# Fitting a nanobody to the protease Prp

Prp is a bacterial cysteine protease involved in ribosomal protein processing, and the version targeted here came from Spirochaetota. No assay was run: all structures and effects on binding were predicted by a model.

The target sequence: MIKVIFIKKEKCNSTYAYNFIEISGHASYNSNISLPCAAISFLIQSVSGFLKLHNIEACQDDGDTCSFNLDKLKQFDPDLVDYFVFSLKLIARDFPDDINIIY

The starting nanobody: QVQLVETGGGLVQAGGSLRLSCATSGFTSDVYWMGWYRQAPGKERELVASISSNGKIGYADSVKGRFTISRDNAKNTISLEMNSLKPDDTAVYYCNIDDIRKVNGQNWGQGTQVTVSS

Structure prediction before any mutation:
Amino acid sequence: MIKVIFIKKEKCNSTYAYNFIEISGHASYNSNISLPCAAISFLIQSVSGFLKLHNIEACQDDGDTCSFNLDKLKQFDPDLVDYFVFSLKLIARDFPDDINIIY
Amino acid sequence: QVQLVETGGGLVQAGGSLRLSCATSGFTSDVYWMGWYRQAPGKERELVASISSNGKIGYADSVKGRFTISRDNAKNTISLEMNSLKPDDTAVYYCNIDDIRKVNGQNWGQGTQVTVSS
Repeated sequence: MIKVIFIKKEKCNSTYAYNFIEISGHASYNSNISLPCAAISFLIQSVSGFLKLHNIEACQDDGDTCSFNLDKLKQFDPDLVDYFVFSLKLIARDFPDDINIIY
Repeated sequence: QVQLVETGGGLVQAGGSLRLSCATSGFTSDVYWMGWYRQAPGKERELVASISSNGKIGYADSVKGRFTISRDNAKNTISLEMNSLKPDDTAVYYCNIDDIRKVNGQNWGQGTQVTVSS
């Protein structure tokens, strides 16, 4: 089970529902890699790599959990926030037994 | 304006059944996620069951085989059939619809109390 947790980590005005995304866990697979794991991993790596190319420190990976700071992403590029969130939810829509969206 | 109204909650004995219903209005997106979440006192909110705009369905492990989510597009409702209820299922149940094209696309109902007594 992959968990995608949308978290509000600061007291902010009521216009924001969350400002961090934490992605952790693993999908069940009986071989090397599953489709939902590959899709999530590609999205994480592509976004984090693009941020590193621009020297933006908005994601952290401790080996178990990858955390994205949406406030920092928004300061860099608000369209990237829209793309990232939309892409996560779109993948989760297609793999509801493997990816759990938590608010 | 999007409105979600939950009905069907109540008190039931362990082993009993309940059917929750969520009436939706004012929602116009064709790319969405709908679900039932629950929250017990002192616990985090958890996803119980979901159905997406393309018809794919997911369940929490704790309710698989006991709960069934369904959608009636003609009546703009989603339902949660809850069978073999346990005291651990006691919580406030929330209906949610999320326009996944928006970062803040979530819409929540006010919740309905489900209480399962032994």

The site centered on a target helix running from Val81 to Asp94, with hydrophobic and charged side chains along it. Nearby lay the Thr15–Tyr18 loop, the loop holding Pro96 and Asp97, and a short strand leading to Tyr103.

Numbering is sequential along each chain and follows no antibody scheme. Replaced residues always belong to the nanobody, and their contact partners to the target. Each variant was built on the incumbent, the best design up to then, and compared with it.

## S53D

Ser53, in CDR2, only grazed the target's Arg93. The predicted effect of S53D on binding was favorable, and the variant became the incumbent. Asp53 formed a salt bridge with Arg93, so charge pairing was the likely benefit.

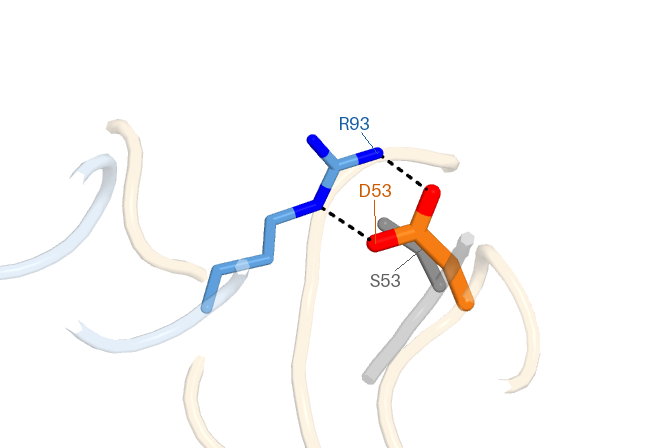
S53D beside Arg93, with the old side chain in gray, the new one in orange and the target in blue. Dashes in these pictures mark polar contacts in a single prediction; a bond that most other predictions lack is treated as absent in the text.

## Y59F + N96S + D98S + G105K

Tyr59 of CDR2 hydrogen-bonded to Asp97 through its backbone. In CDR3, Asn96 brushed Tyr103, Gly105 brushed Lys89, and Asp98 had a salt bridge to Lys89 and a hydrogen bond to Tyr103. Checked in silico, the variant looked like a major downgrade. It had no reliable pose; losing Asp98's charge was one possible cause.

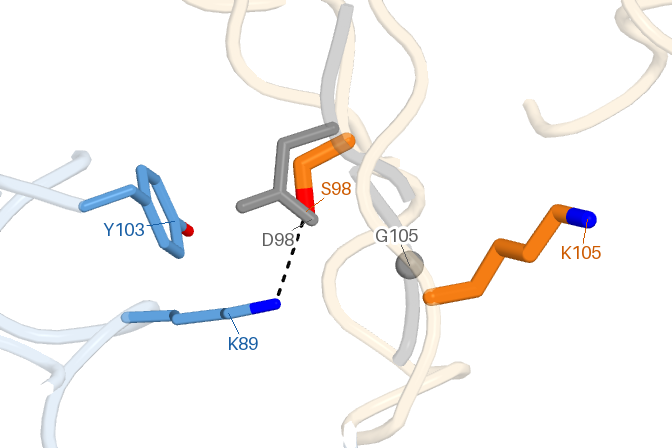
D98S and G105K with the target's Lys89 and Tyr103.

## I57L + G58V + I100L + N104L

Ile57 and Gly58 of CDR2 skimmed Pro96 and Asp97. In CDR3, Ile100 lay against Lys89, Leu90 and Arg93, while Asn104 touched Tyr16 and hydrogen-bonded to the backbone of Thr15 and Ala17. There was reason to expect much weaker binding from this set. The model could not place it confidently. Leucine cannot make Asn104's side-chain hydrogen bonds, which may have contributed.

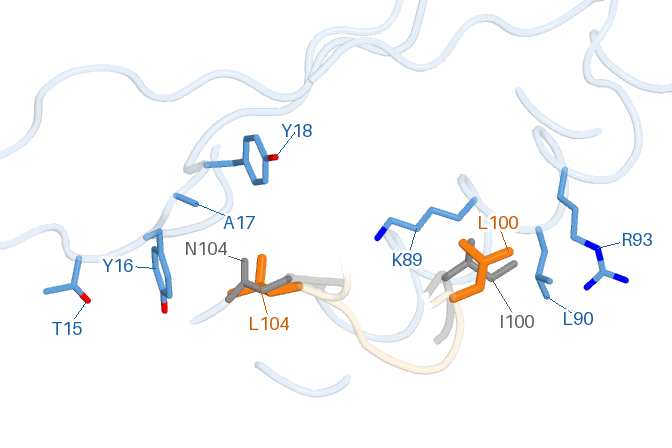
I100L and N104L with the target's Thr15–Tyr18 loop, Lys89, Leu90 and Arg93.

## I57P

Ile57 sat at the fringe, near Pro96 and Asp97. With proline there, predicted affinity went up, making this the incumbent. Pro57 stayed just as peripheral. Elsewhere, the binder's Trp108 gained a hydrogen bond to Tyr18 and its Lys64 lost a salt bridge to Asp97. These contacts did not explain the gain.

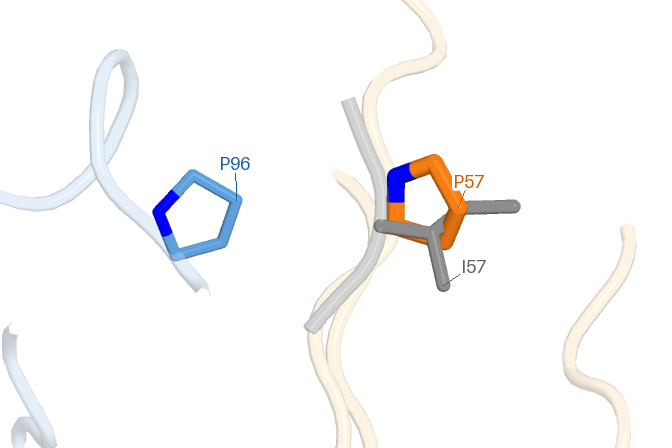
I57P near the target's Pro96.

## S52E + K56R + G58K + N104L

In CDR2, Ser52 rested on Arg93, Lys56 touched Pro96 and bonded to Asp94's backbone, and Gly58 skimmed Pro96 and Asp97. Asn104 held the Thr15–Ala17 stretch. Relative to the incumbent, modelled affinity decreased sharply. No trustworthy pose emerged, and long charged side chains may have crowded CDR2.

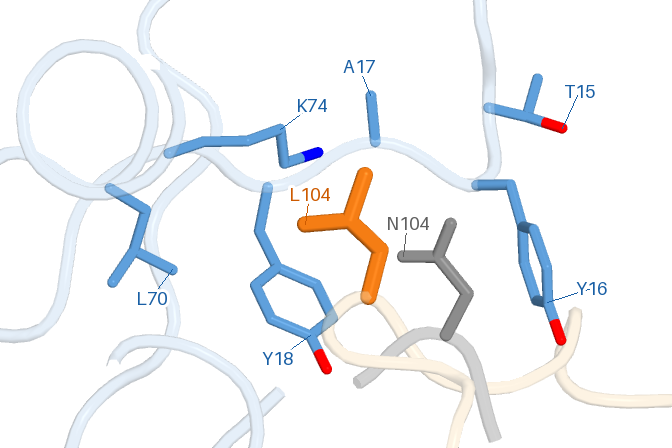
N104L with the target's Thr15–Tyr18 loop, Leu70 and Lys74.

## W33Y + D53N + Y59R + N104G

Trp33 of CDR1 covered Ala92, Arg93 and Ile101. Asp53 paired with Arg93, Tyr59 grazed Asp97, and Asn104 bonded to the target's loop backbone. The computed effect was strongly unfavorable. Tyr33 kept only Arg93, Asn53 lost the salt bridge and Gly104 lost the loop bonds. Together these losses probably outweighed Arg59's backbone bond to Asp97.

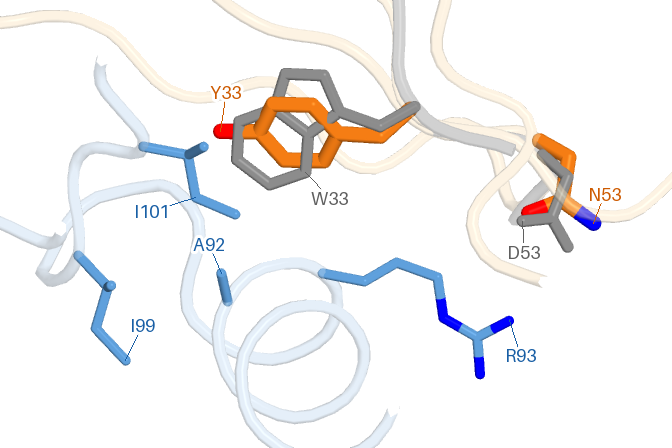
W33Y and D53N with the target's Ala92, Arg93, Ile99 and Ile101.

## N54M + G58A + V103L + N104R

Asn54 of CDR2 touched Arg93 and hydrogen-bonded to Asp94, with Gly58 at the rim. In CDR3, Val103 nestled among Tyr16, Val81, Asp82 and Val85, beside Asn104 and its loop bonds. In silico, this looked like a severe downgrade. Its position on the target was unresolved; lost polar contacts and added bulk were both plausible causes.

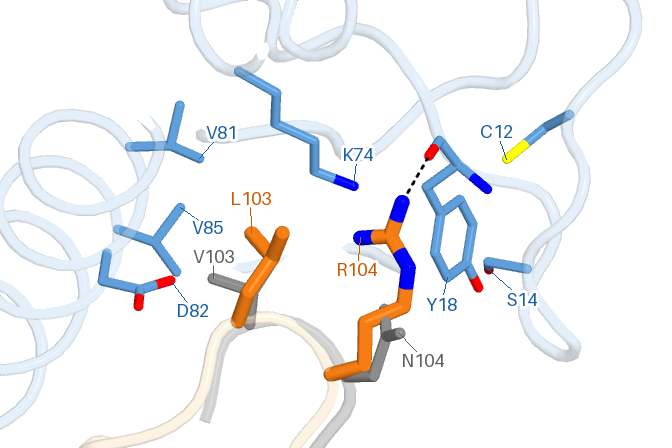
V103L and N104R among target residues including Tyr18, Val81, Asp82 and Val85.

## D53S + K56R

Asp53 held its salt bridge to Arg93, and Lys56 met Pro96 and the Asp94 backbone. The model gave reason to expect far weaker binding. Ser53 hardly reached Arg93, and Arg56 kept only Pro96. Since S53D had helped alone, its reversal was the likelier culprit.

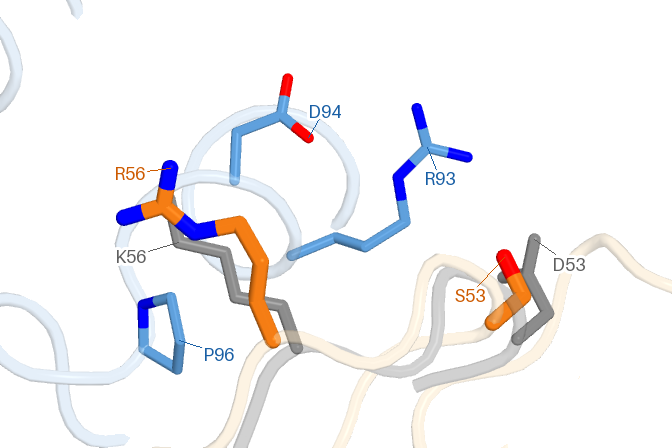
K56R and D53S with the target's Arg93, Asp94 and Pro96.

## N54Q + D98R + I100V + V103R

Asn54 bonded to Asp94, and Asp98 to Lys89 and Tyr103. Ile100 leaned on Phe86, Lys89 and Leu90, and Val103 sat between Tyr16 and the helix. Predicted affinity went steeply down, and no dependable pose was found. Arg98 might have repelled Lys89, and Arg103 might have overfilled valine's niche.

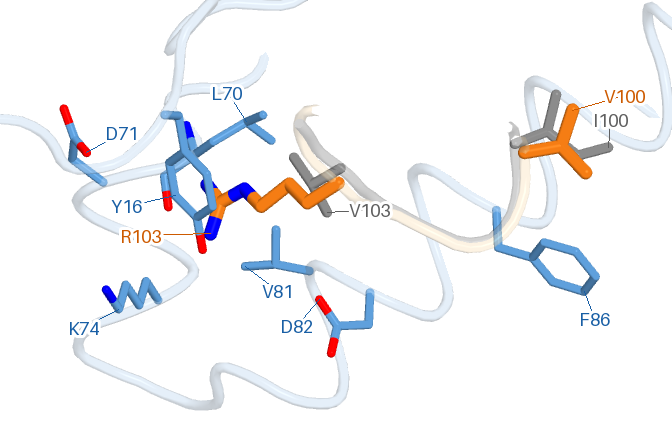
V103R and I100V laid onto the incumbent's pose, with target residues including Tyr16, Val81, Asp82 and Phe86.

## D98Y

Asp98 linked the target's Lys89 and Tyr103. Against the incumbent, computed affinity following D98Y decreased dramatically. This replacement alone left the model unable to settle on a pose, suggesting that the spot needed a compact, negatively charged side chain.

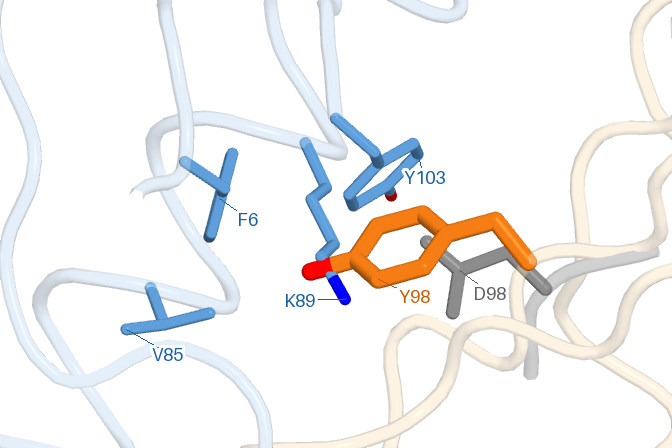
D98Y laid onto the incumbent's pose, with the target's Phe6, Val85, Lys89 and Tyr103.

## S52A + P57I + I100V + N104D

Ser52 touched Arg93, Pro57 skimmed Pro96 and Asp97, Ile100 lay on the helix, and Asn104 bonded to Thr15 and Ala17. The predicted effect was favorable, and all four replacements were carried forward.

Ala52 and Ile57 made only glancing contact. Val100 still met Phe86, Lys89 and Leu90, while Asp104 lay against Tyr16 and Ala17, keeping the Ala17 backbone bond. The binder's Val31, Trp33 and Val103 gained helix contacts. The nanobody may have seated better, though no single replacement could be credited.

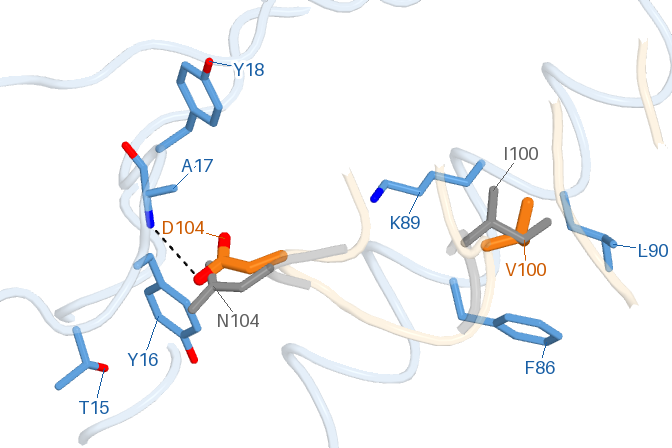
I100V and N104D with the target's Thr15–Tyr18 loop, Phe86, Lys89 and Leu90.

## Y32N + A52L

Tyr32 of CDR1 and Ala52 both brushed Arg93. The in silico check showed a large downgrade. Asn32 made no lasting contact, and Leu52 pressed against Arg93 and Pro96. The binder's Asn54 lost its hold on Arg93 and Asp94, perhaps pushed away by the leucine.

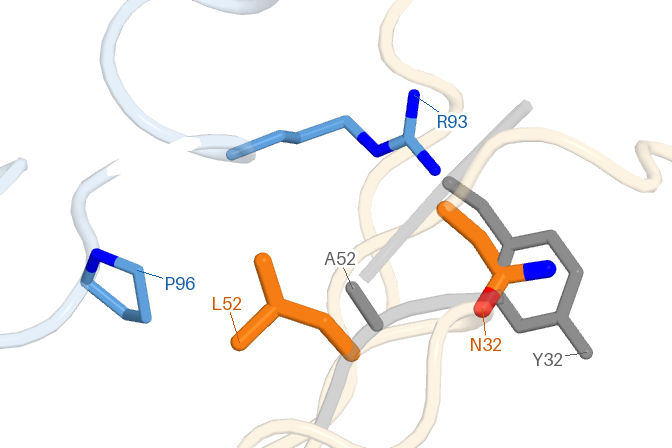
A52L and Y32N with the target's Arg93 and Pro96.

## K56R

Lys56 rested on Asp94 and Pro96 and bonded to Asp94's backbone. With arginine, binding was expected to be neither stronger nor weaker, so the incumbent stayed. Arg56 traded the backbone bond for a salt bridge to Asp94, apparently an even exchange.

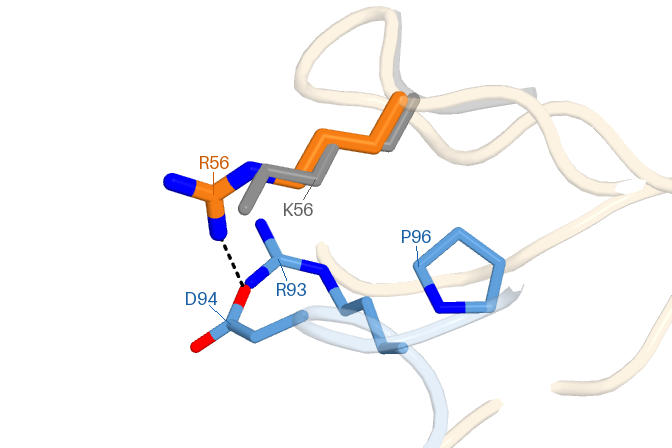
K56R beside the target's Arg93, Asp94 and Pro96.

## Q106Y

Gln106 of CDR3 lay against the target's Tyr18 and Tyr103. Q106Y sent predicted affinity down. Tyr106 kept both partners and other contacts were gained, so the decline had no evident explanation.

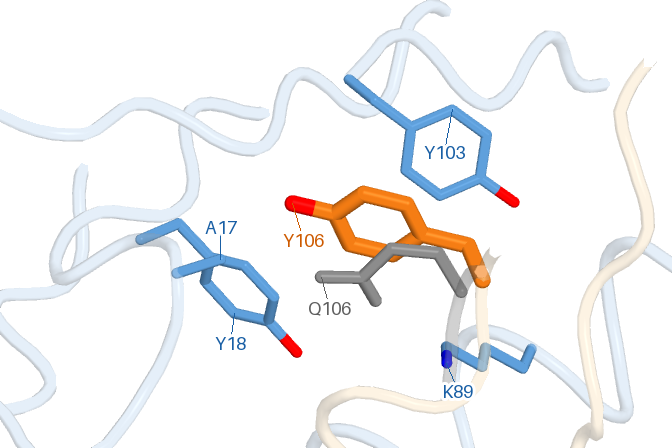
Q106Y with the target's Ala17, Tyr18, Lys89 and Tyr103.

## Y32D

Tyr32 made only passing contact with Arg93. Modelled affinity following Y32D was maintained, and the incumbent stayed. Asp32 formed no salt bridge, probably because it sat too far out to pair with the arginine.

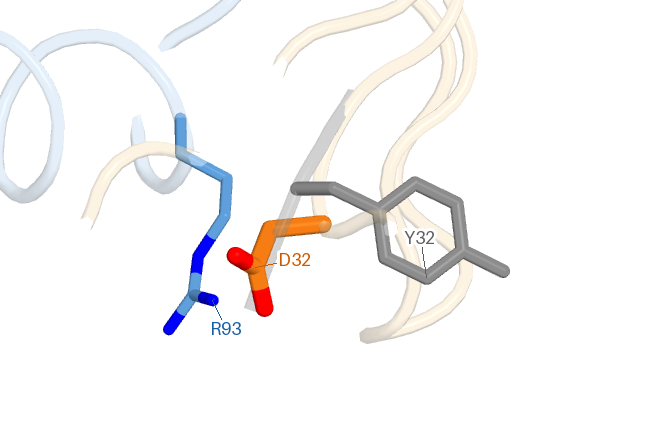
Y32D near the target's Arg93.

## V103S

The binder's Val103 touched Tyr16, Val81, Asp82 and Val85, and its backbone bonded to Lys89. The computed effect of V103S was unfavorable. Ser103 hydrogen-bonded to Asp82 and Tyr18 but lost Val81 and Lys89, and the neighboring Asp104 let go of Ala17. Polar bonds seemed a poor substitute for hydrophobic filling here.

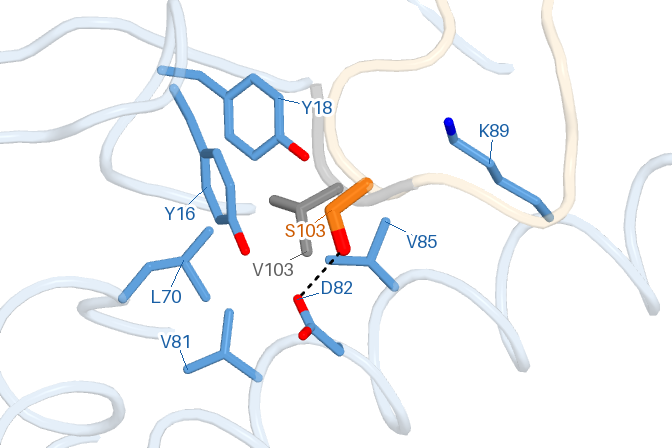
V103S among target residues including Tyr16, Tyr18, Val81, Asp82 and Val85.

## V31L + W33L

In CDR1, Val31 touched Arg93, and Trp33 touched Lys89 and Ile101. Checked in silico, the pair looked like an upgrade and became the incumbent. Leu31 reached Phe86 and Leu90 as well as Arg93, while Leu33 had no stable partner. The binder's Tyr59 and Lys64 also bonded to Asp97. Wider hydrophobic coverage of the helix may have helped, but neither replacement was tried alone.

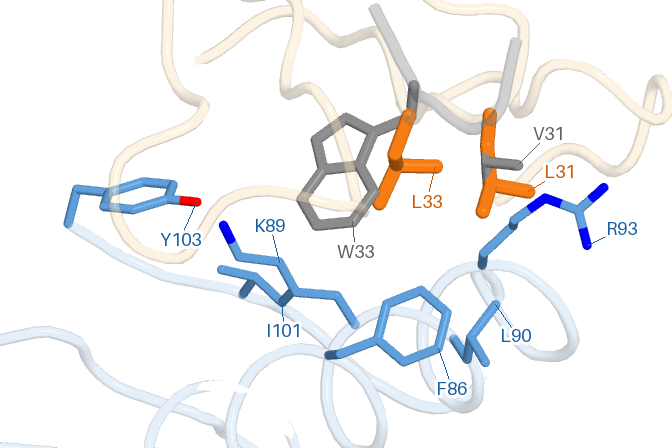
V31L and W33L with target residues including Phe86, Leu90, Arg93 and Ile101.

## Y32L + D104H

Tyr32 grazed Arg93, and Asp104 lay on Tyr16 and Ala17, bonding to the latter's backbone. There was reason to expect weaker binding from this pair. His104 added contact with Tyr18, but Leu32 had no steady partner and the adjacent Leu31 slipped off Phe86 and Leu90. That lost packing may have outweighed the gain.

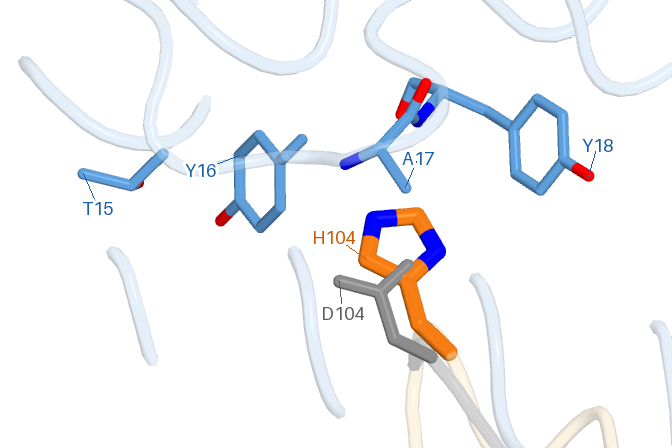
D104H against the target's Thr15–Tyr18 loop.

## Y32R

Tyr32 still sat at the edge of Arg93. Predicted affinity with Y32R was flat, leaving the incumbent in place. Arg32 made no consistent contact, and gains and losses elsewhere seemed to cancel.

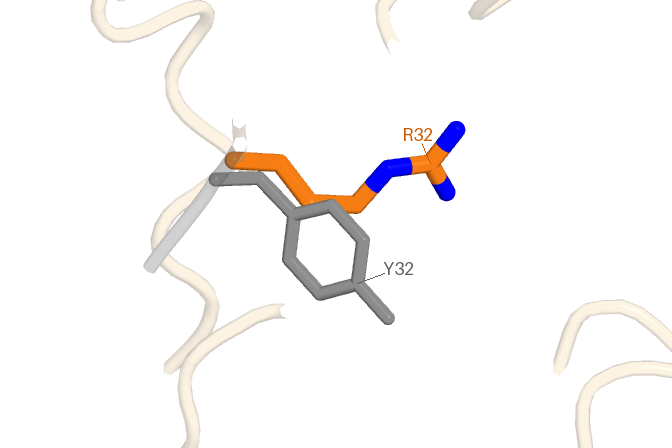
Y32R, with no target residue close enough to be drawn.

## The final design

The best design overall came from the V31L + W33L variant and carried V31L + W33L + S52A + S53D + I100V + N104D relative to the start. It was predicted to bind far better than the starting nanobody, with moderate confidence in the modelled interface.

Its sequence: QVQLVETGGGLVQAGGSLRLSCATSGFTSDLYLMGWYRQAPGKERELVASIADNGKIGYADSVKGRFTISRDNAKNTISLEMNSLKPDDTAVYYCNIDDVRKVDGQNWGQGTQVTVSS

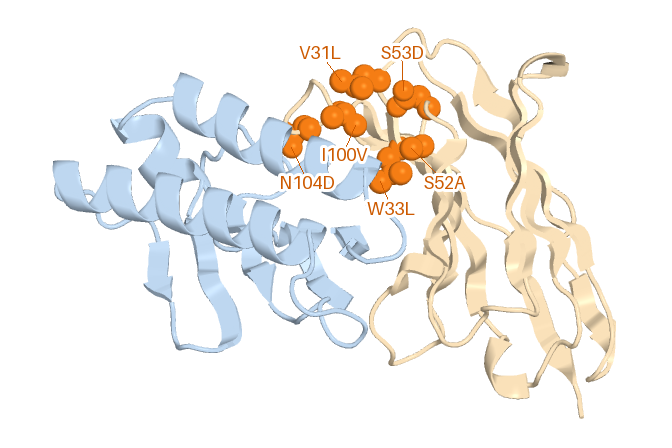
The final complex, with the target in pale blue, the binder in pale orange and side chains that differ from the start as orange spheres.

## What Prp wants from a binder

The predictions favored acidic partners for the target helix's basic residues: binder Asp53 for Arg93, and Asp98 for Lys89 and the nearby Tyr103. Single replacements supported both, and every variant that removed either fared far worse.

They also favored moderately sized aliphatic side chains along that helix, with Leu31 and Val100 over the target's Phe86 and Leu90, and Val103 between its Tyr16 and Val85. The evidence for Leu31 and Val100 came only from combined replacements.

Around this core, the preferred designs had Asn54 and Lys56 facing the target's Asp94, with arginine an equal option at 56. Asparagine or aspartate at binder position 104 bonded to the target's loop backbone, and framework Tyr37 and Trp108 met its Tyr103. Position 32 tolerated either charge.

The predictions argued against serine at binder position 103 and tyrosine at 106. Less directly, they discouraged enlarging positions 52, 58 and 103, or putting leucine at 104. Extra contacts alone did not ensure better predicted binding.